# Substitutions in an antibody Fv against a Bacillus group-specific protein

The starting design is an antibody Fv modelled against a mostly helical site on a group-specific protein from Bacillus, possibly one domain of that protein. Nothing here was measured: all structures and outcomes come from structure prediction.

Target sequence: MPKKKIEDFLTDSEKEELIENYKCLREARTKREANHFGEVVNHLLNKAKKRIIEDAGIPDENAATIQTKRKALF

Starting design: VH: QVQLVESGPGRVKPSQTLSLTCTVSGDSGLDPMALLNWIRQPAGKELEWIGRIFVRGITKYNPSLKSRVTISVDRSKNEFSLTLNSVTAADTAVYFCGRSESLSPGGYWGQGTLVTVSS VL: AIQMTQSPSTLSASVGDRVTITCRASQDIYDNLAWYQQKPGKAPKLLIYDADNLQSGVPTRFSGSGSGTEFTLTISSLQPDDFASYYCQQYASSYTFGRGTKVEIK

Co-folded model of the target and the binder:
């Protein structure tokens, strides 16, 4: 059975944007451009990660516990 | 801040080609991260997306217009253009250009330019 | 193509009213939904992006909610400047606008 891939949690336009920004990151000529394209790539990957977590059915009490542990690290 | 200004003829005859230019000023103009859009609105009707282009990337068009539309970029002039072939009265609308740095909207739109298709 | 069904098409309201406008997408668009305000003869103005994020400079009486296929724009206390047309736009696959909601003075 095929496993779900990270691209299965992105829309058609988000996949297009990921591909384009990843290509632009490789071709970036300035630090400002590279930072922008890297931020867009990371943002899209984080969106997919959140959607994977939601698809896995993590309960609200588990989500609250995760947030509490992250606050305690500060 | 980014400013966009549409320019072109206000009137085009049926069956001819509509050509518009959007000049982008401020905030580095048409940097490689720019995503550029054309939309239009006939009088009293809904907004319609025409197409988009990443400055260094893929162009995508509204399927209903794809056979007639071309969008291109001239970074040296800080301009991008819209060409719509074989126009009819149905192409009469206010045309707006827009800029963002992602597919999520960025809030930068031109003031719009009316194009009337008439004999 | 993803179709956007916006309702109501016209809404009569008074200053101070709470106004709610809805958009329904024909398929799951996650949070890839924006709301615009447009006044006659003007370009659309972005109010909300990614379903619930308020654009800089937009009054806090505007809020967005929803995900997946159902979305709402709420104006908590309608002001005179808010009589306008409102459009949703999806950006999950190409772009599609809703048909608009005209908010009129009662």
């Amino acid at each position: 059975m095929p496993k779900k891939k990270i691209e299965d949690f992105l829309t058609d336009s988000e996949k297009e944007e990921l591909i384009e920004n990843y290509k632009c990151l490789r071709e970036a000529r300035t630090k400002r451009e590279a930072n922008h394209f890297g931020e867009v790539v990371n943002h899209l990957l984080n969106k997919a990660k959140k959607r994977i977590i939601e698809d896995a059915g993590i309960p609200d009490e588990n989500a609250a516990t995760i947030q509490t542990k992250r606050k305690a690290l500060f | 801040q980014v400013q966009l200004v549409e320019s072109g003829p206000g009137r085009v005859k049926p069956s001819q080609t509509l050509s518009l230019t959007c000049t982008v000023s401020g905030d580095s103009g048409l940097d490689p991260m720019a995503l550029l859009n054309w939309i239009r609105q006939p009088a009293g009707k809904e907004l319609e997306w025409i197409g988009r282009i990443f400055v260094r990337g893929i162009t995508k068009y509204n399927p209903s217009l794809k056979s007639r539309v071309t969008i291109s970029v001239d970074r040296s002039k800080n301009e991008f253009s819209l060409t719509l072939n074989s126009v009819t009265a149905a192409d009469t609308a206010v045309y707006f250009c827009g800029r963002s740095e992602s597919l999520s909207p960025g809030g930068y739109w031109g003031q719009g330019t009316l194009v009337t298709v008439s004999s | 193509a993803i179709q956007m069904t916006q309702s109501p098409s016209t809404l009569s309201a008074s200053v101070g009213d709470r106004v709610t406008i809805t958009c329904r997408a024909s398929q799951d668009i996650y949070d890839n939904l924006a709301w615009y305000q447009q006044k006659p003869g003007k370009a659309p103005k972005l109010l909300i992006y990614d379903a619930d994020n308020l654009q800089s400079g937009v009054p806090t009486r505007f809020s967005g909610s929803g995900s997946g296929t159902e979305f709402t724009l709420t104006i908590s206390s309608l002001q005179p400047d808010d009589f306008a047309s409102y459009y949703c736009q999806q950006y999950a696959s190409s772009y599609t606008f809703g048909r608009g909601t005209k908010v009129e003075i009662k």

Numbering is sequential along each chain. VH Pro32 and Met33 rest on the target surface formed by Glu33, His36 and Phe37, while VH Arg52 and Lys60 form salt bridges with target Glu16. VH Leu103 lies against target Ser13 and Glu17. The backbone of VL Ala92 hydrogen-bonds to target Thr11, Asp12 and Ser13, and VL Asp31 pairs with target Lys47 and Arg51. Each trial modifies the working design, meaning the best so far.

## Trial 1: VH P32A, VH F54N and VL A92S

With VH P32A, VH F54N and VL A92S, predicted binding is reduced, and the starting design stays. VH Ala32 leaves target Glu33, and VH Asn54 only grazes target Glu20. VL Ser92 keeps the backbone bond to target Thr11 but loses those to Asp12 and Ser13. Any of these losses could contribute.

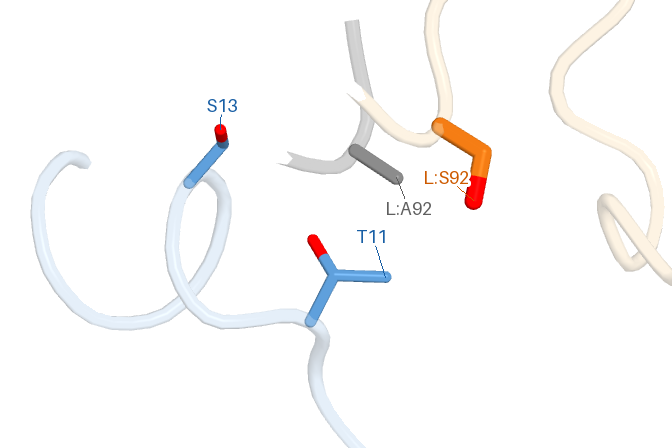
VL A92S beside target Thr11 and Ser13, with the old side chain gray, the new one orange and target residues blue. In every panel, a dashed line is a polar contact in that particular model; only those that persist from model to model count as bonds in the text.

## Trial 2: VL A92L and S93R

VL A92L with S93R is predicted to be severely damaging and is dropped. The model cannot place the Fv reliably. Both side chains grow where the loop runs close along target Thr11 to Ser13, so crowding is plausible.

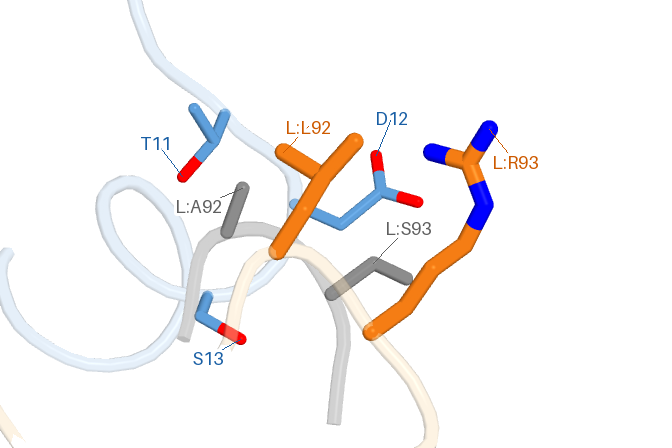
VL A92L and S93R laid onto the earlier pose, with target Thr11, Asp12 and Ser13.

## Trial 3: VL Y30F, A92N and S93G

The combination of VL Y30F, A92N and S93G underperforms badly in silico and is discarded. VL Phe30 keeps the tyrosine's contacts. VL Asn92 hydrogen-bonds to target Thr11 but gives up alanine's backbone bonds, and VL Gly93 loses the bond to target Asp12. The Fv shifts, separating VH Arg52 from target Glu16.

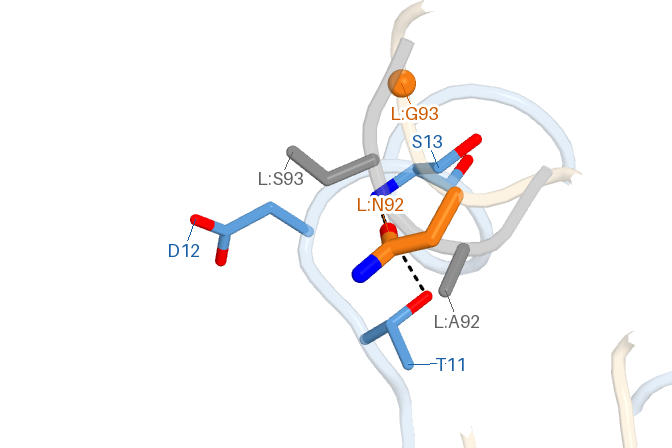
VL A92N and S93G with target Thr11, Asp12 and Ser13.

## Trial 4: VH R52N, VH S102N and VL Y30Q

Together, VH R52N, VH S102N and VL Y30Q are computed to be highly unfavorable and are not kept. No dependable pose emerges. The substitutions remove a charge that paired with target Glu16 and a ring that lay against target Thr11 and Arg51, but their effects cannot be separated.

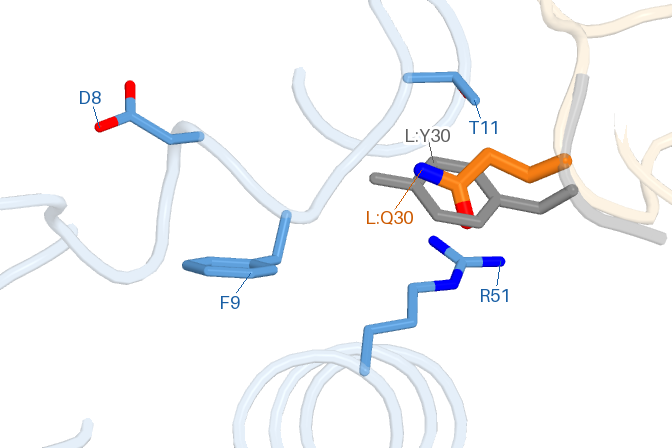
VL Y30Q with target Asp8, Phe9, Thr11 and Arg51.

## Trial 5: VH F54L and VL D31G

VH F54L with VL D31G leaves predicted binding essentially unchanged, so the working design stands. VH Leu54 loses the ring's contact with target Glu20, and VH Arg52 switches from target Glu16 to Glu20. VL Gly31 forfeits the salt bridges to target Lys47 and Arg51 but also escapes repulsion from target Glu14, which may compensate.

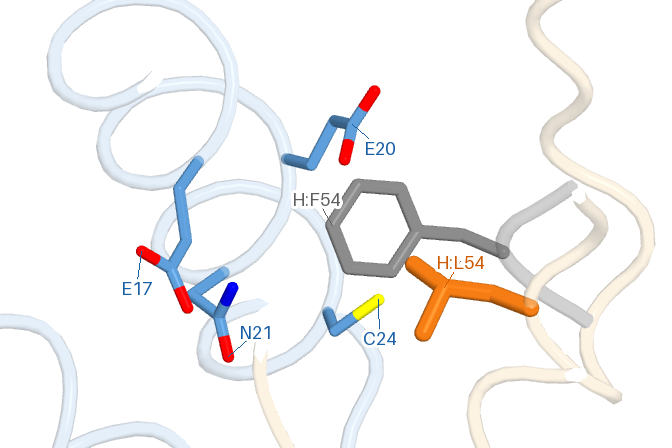
VH F54L with target Glu17, Glu20, Asn21 and Cys24.

## Trial 6: VL A92V

VL A92V alone is predicted to bind far more weakly and is rejected. The complex no longer settles into a trustworthy arrangement. Alongside the serine, leucine and asparagine variants, this suggests that little more than a methyl group fits where the loop's backbone meets target Thr11 and Ser13.

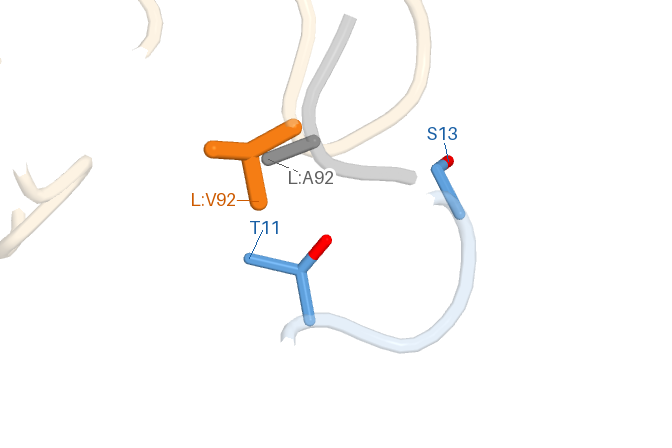
VL A92V with target Thr11 and Ser13.

## Trial 7: VH D31N and VL D31E

VH D31N and VL D31E are predicted to be tolerated, without a gain that would carry them forward. VH Asn31 loses the salt bridge to target Arg32, which therefore seems dispensable. The longer VL Glu31 preserves both the pairing with target Lys47 and Arg51 and the unwelcome proximity to target Glu14.

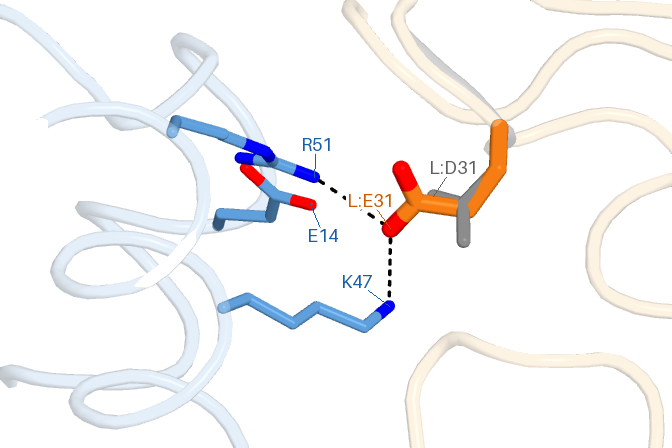
VL D31E with target Glu14, Lys47 and Arg51.

## Trial 8: VH G57E, VL D31N and VL N32Y

The variant carrying VH G57E, VL D31N and VL N32Y underperforms in silico and is set aside. VL Tyr32 hydrogen-bonds to target Glu14 and Lys47, but VL Asn31 loses its salt bridges and VH Glu101 leaves target His36. VH Glu57 finds no steady partner and may be repelled by the acidic surface around target Glu20.

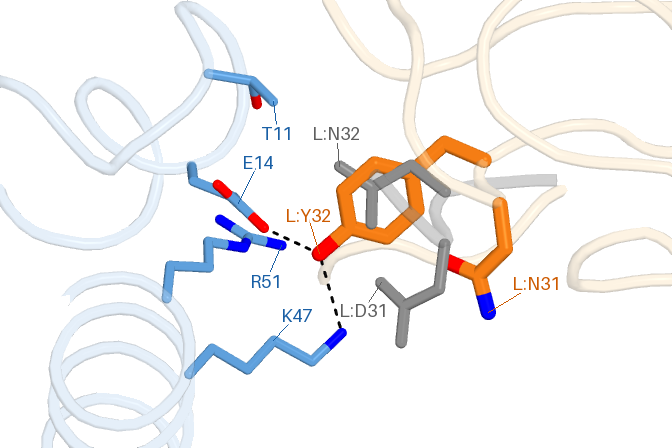
VL N32Y and D31N with target Thr11, Glu14, Lys47 and Arg51.

## Trial 9: VH L103I

VH L103I is predicted to be advantageous and enters the working design. Isoleucine keeps leucine's contacts with target Ser13 and Glu17, including the backbone bond to Glu17, and also reaches target Glu14. Branching nearer the backbone probably fits this helix face better. VL Tyr30 also gains contact with target Phe9, and VL Asn32 a hydrogen bond to target Thr11.

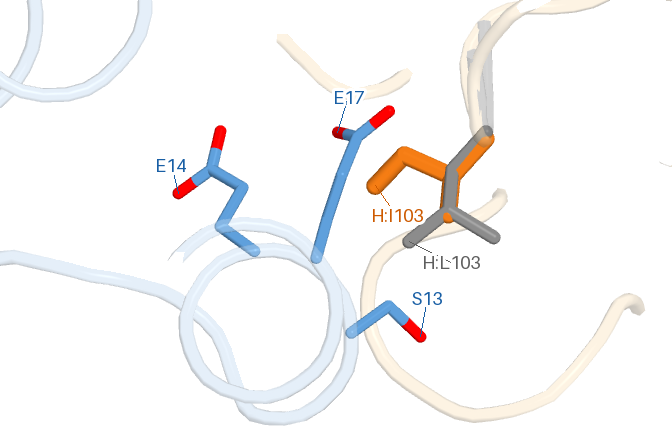
VH L103I with target Ser13, Glu14 and Glu17.

## Trial 10: VH E101D

Predicted binding is reduced by VH E101D, so glutamate stays. The shorter aspartate only brushes target His36, losing both the packing and the backbone hydrogen bond. VL Asp31 also parts from target Lys47, suggesting that the disturbance spreads across the interface.

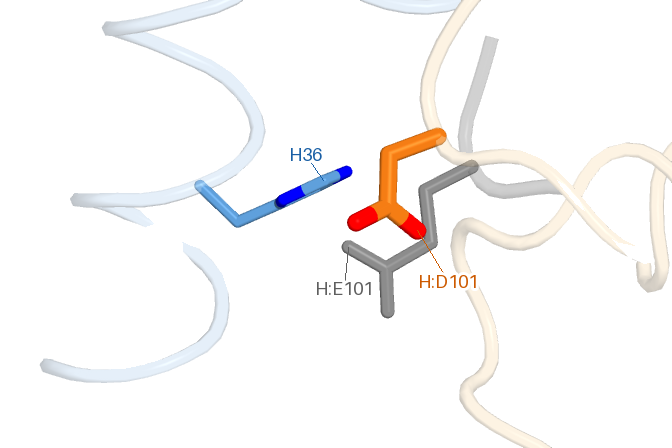
VH E101D with target His36.

## Trial 11: VH P32F, M33R and K60R

VH P32F, M33R and K60R together outperform the working design in silico and are all adopted. VH Phe32 spreads across target Arg32, Glu33, His36 and Phe37, covering much of what VH Met33 did. VH Arg33 touches target His36 but approaches the like-charged target Arg32. VH Arg60 adds packing to its salt bridge with target Glu16. The broader coverage may outweigh the loss of VH Glu101's hold on target His36, though no substitution is isolated.

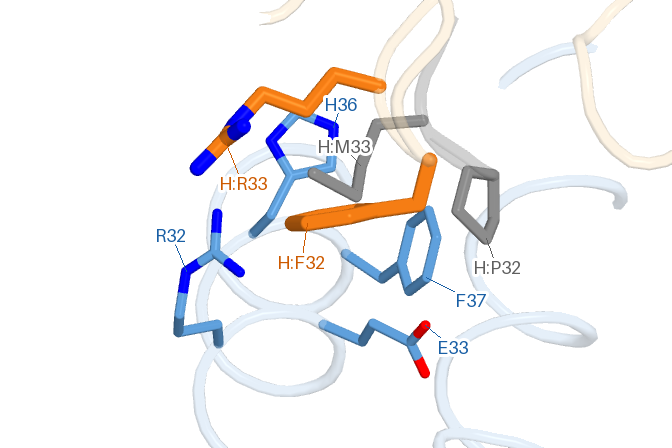
VH P32F and M33R with target Arg32, Glu33, His36 and Phe37.

## Trial 12: VH R33P and I103T

With VH R33P and I103T, the Fv is predicted to bind much more weakly, and neither is retained. VH Pro33 contacts target Phe37, which VH Phe32 now leaves. VH Thr103 adds a hydrogen bond to target Glu17 but no longer reaches Glu14. The extra polar contact apparently does not make up for the lost packing.

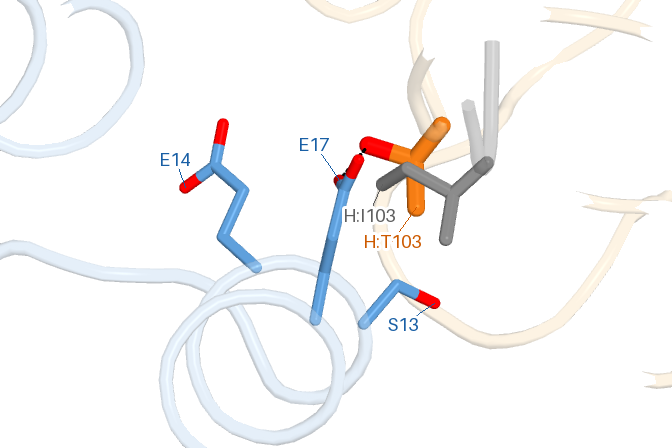
VH I103T with target Ser13, Glu14 and Glu17.

## Trial 13: VL N32R and S94R

Predicted binding is improved by VL N32R with S94R, and both join the working design. VL Arg32 turns a hydrogen bond with target Glu14 into a salt bridge and lies along target Lys47. Neighboring VL Asp31 may soften its repulsion from target Lys47 and Arg51. VL Arg94 bonds to target Ser13 through the backbone. The salt bridge is a plausible source of the gain, but the pair is only tested together.

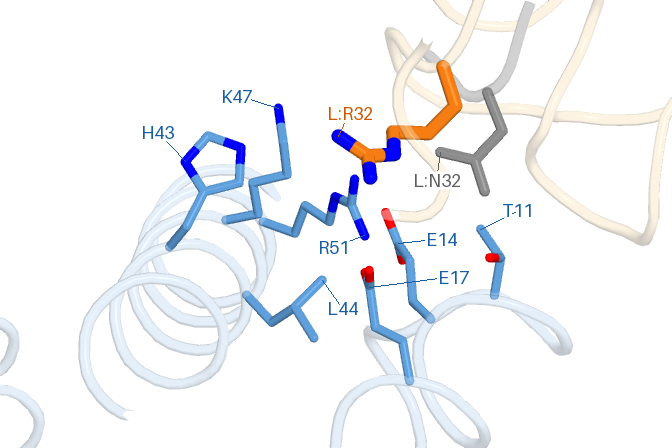
VL N32R with target Thr11, Glu14, Glu17, His43, Leu44, Lys47 and Arg51.

## Trial 14: VH D31K, VL Y30M and VL S93Q

VH D31K, VL Y30M and VL S93Q are computed to be strongly unfavorable as a set and are left out. VL Met30 extends to target Phe9 and Leu10, and VL Gln93 hydrogen-bonds to target Asp12. However, VH Lys31 has no stable partner, VH Phe32 leaves target Phe37, and VH Phe54 leaves target Cys24. These contacts do not fully explain so large a drop.

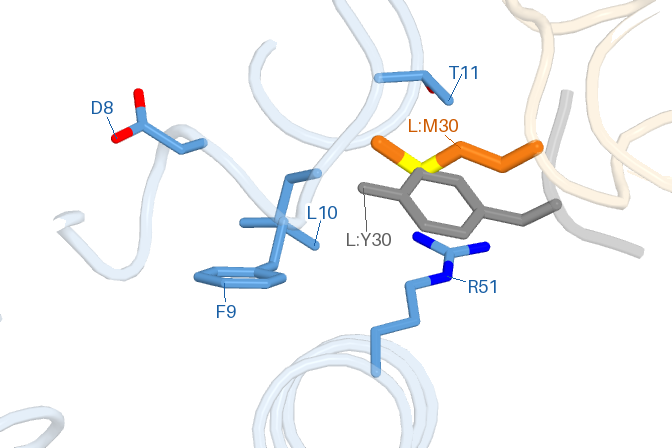
VL Y30M with target Asp8, Phe9, Leu10, Thr11 and Arg51.

## Trial 15: VH I103V and VL R32K

VH I103V with VL R32K is predicted to be damaging, and the working design is unchanged. The smaller VH Val103 holds target Glu17 but loses Ser13 and Glu14. VL Lys32 keeps the salt bridge to target Glu14 without lying along Lys47. Both preserve the chemical class while covering less surface, which probably explains the decline.

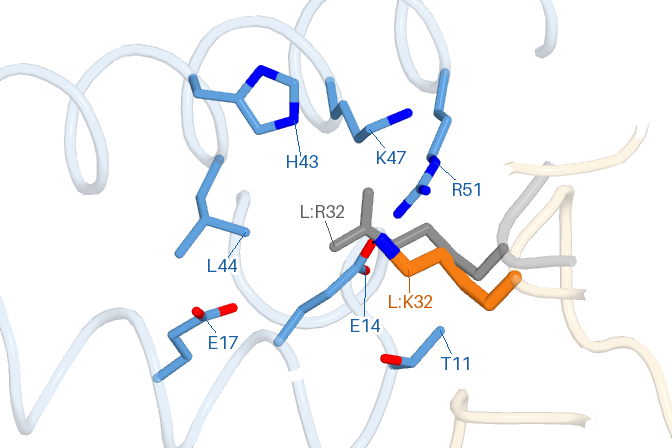
VH-partnered VL R32K with target Thr11, Glu14, Glu17, His43, Leu44, Lys47 and Arg51.

## The resulting design

The best design comes from trial 13 and carries VH P32F, M33R, K60R and L103I with VL N32R and S94R. It far outperforms the starting design in silico, and its interface is modelled with confidence.

Final design: VH: QVQLVESGPGRVKPSQTLSLTCTVSGDSGLDFRALLNWIRQPAGKELEWIGRIFVRGITRYNPSLKSRVTISVDRSKNEFSLTLNSVTAADTAVYFCGRSESISPGGYWGQGTLVTVSS VL: AIQMTQSPSTLSASVGDRVTITCRASQDIYDRLAWYQQKPGKAPKLLIYDADNLQSGVPTRFSGSGSGTEFTLTISSLQPDDFASYYCQQYASRYTFGRGTKVEIK

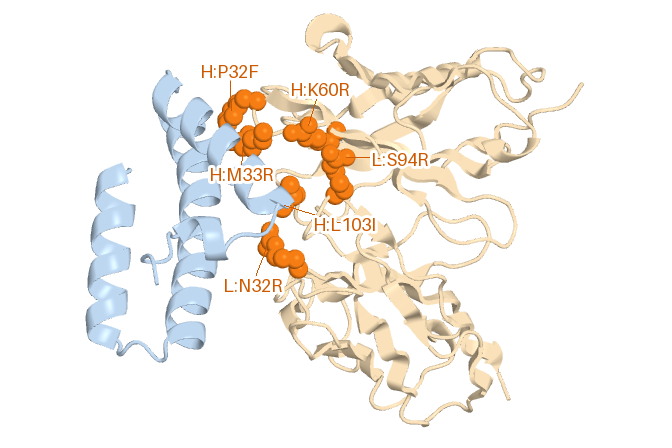
The final complex, with the target pale blue, the binder pale orange and side chains that differ from the start as orange spheres.

## What this target wants

The predictions favor close packing along the target's acidic helix, with basic side chains around it. Isoleucine at VH 103, spanning target Ser13, Glu14 and Glu17, is the one gain shown in isolation. The favored design places VH Arg52 and Arg60 against target Glu16, VL Arg32 against target Glu14, and VL Asp31 and Asp50 by target Lys47. Aromatic rings cover the flanks: VH Phe32 over target His36 and Phe37, VH Phe54 at target Glu20 and Cys24, and VL Tyr30 at target Thr11 and Arg51. Alanine at VL 92 appears to let the backbone bond to target Thr11 and Ser13.

The predictions argue most clearly against enlarging VL Ala92 and against shortening VH Glu101. Smaller residues at VH 103 and replacements for VL Tyr30 also fare poorly, though only in combinations. Position 31 of either chain appears more forgiving, and added hydrogen bonds are no assurance of a predicted gain when packing is lost elsewhere.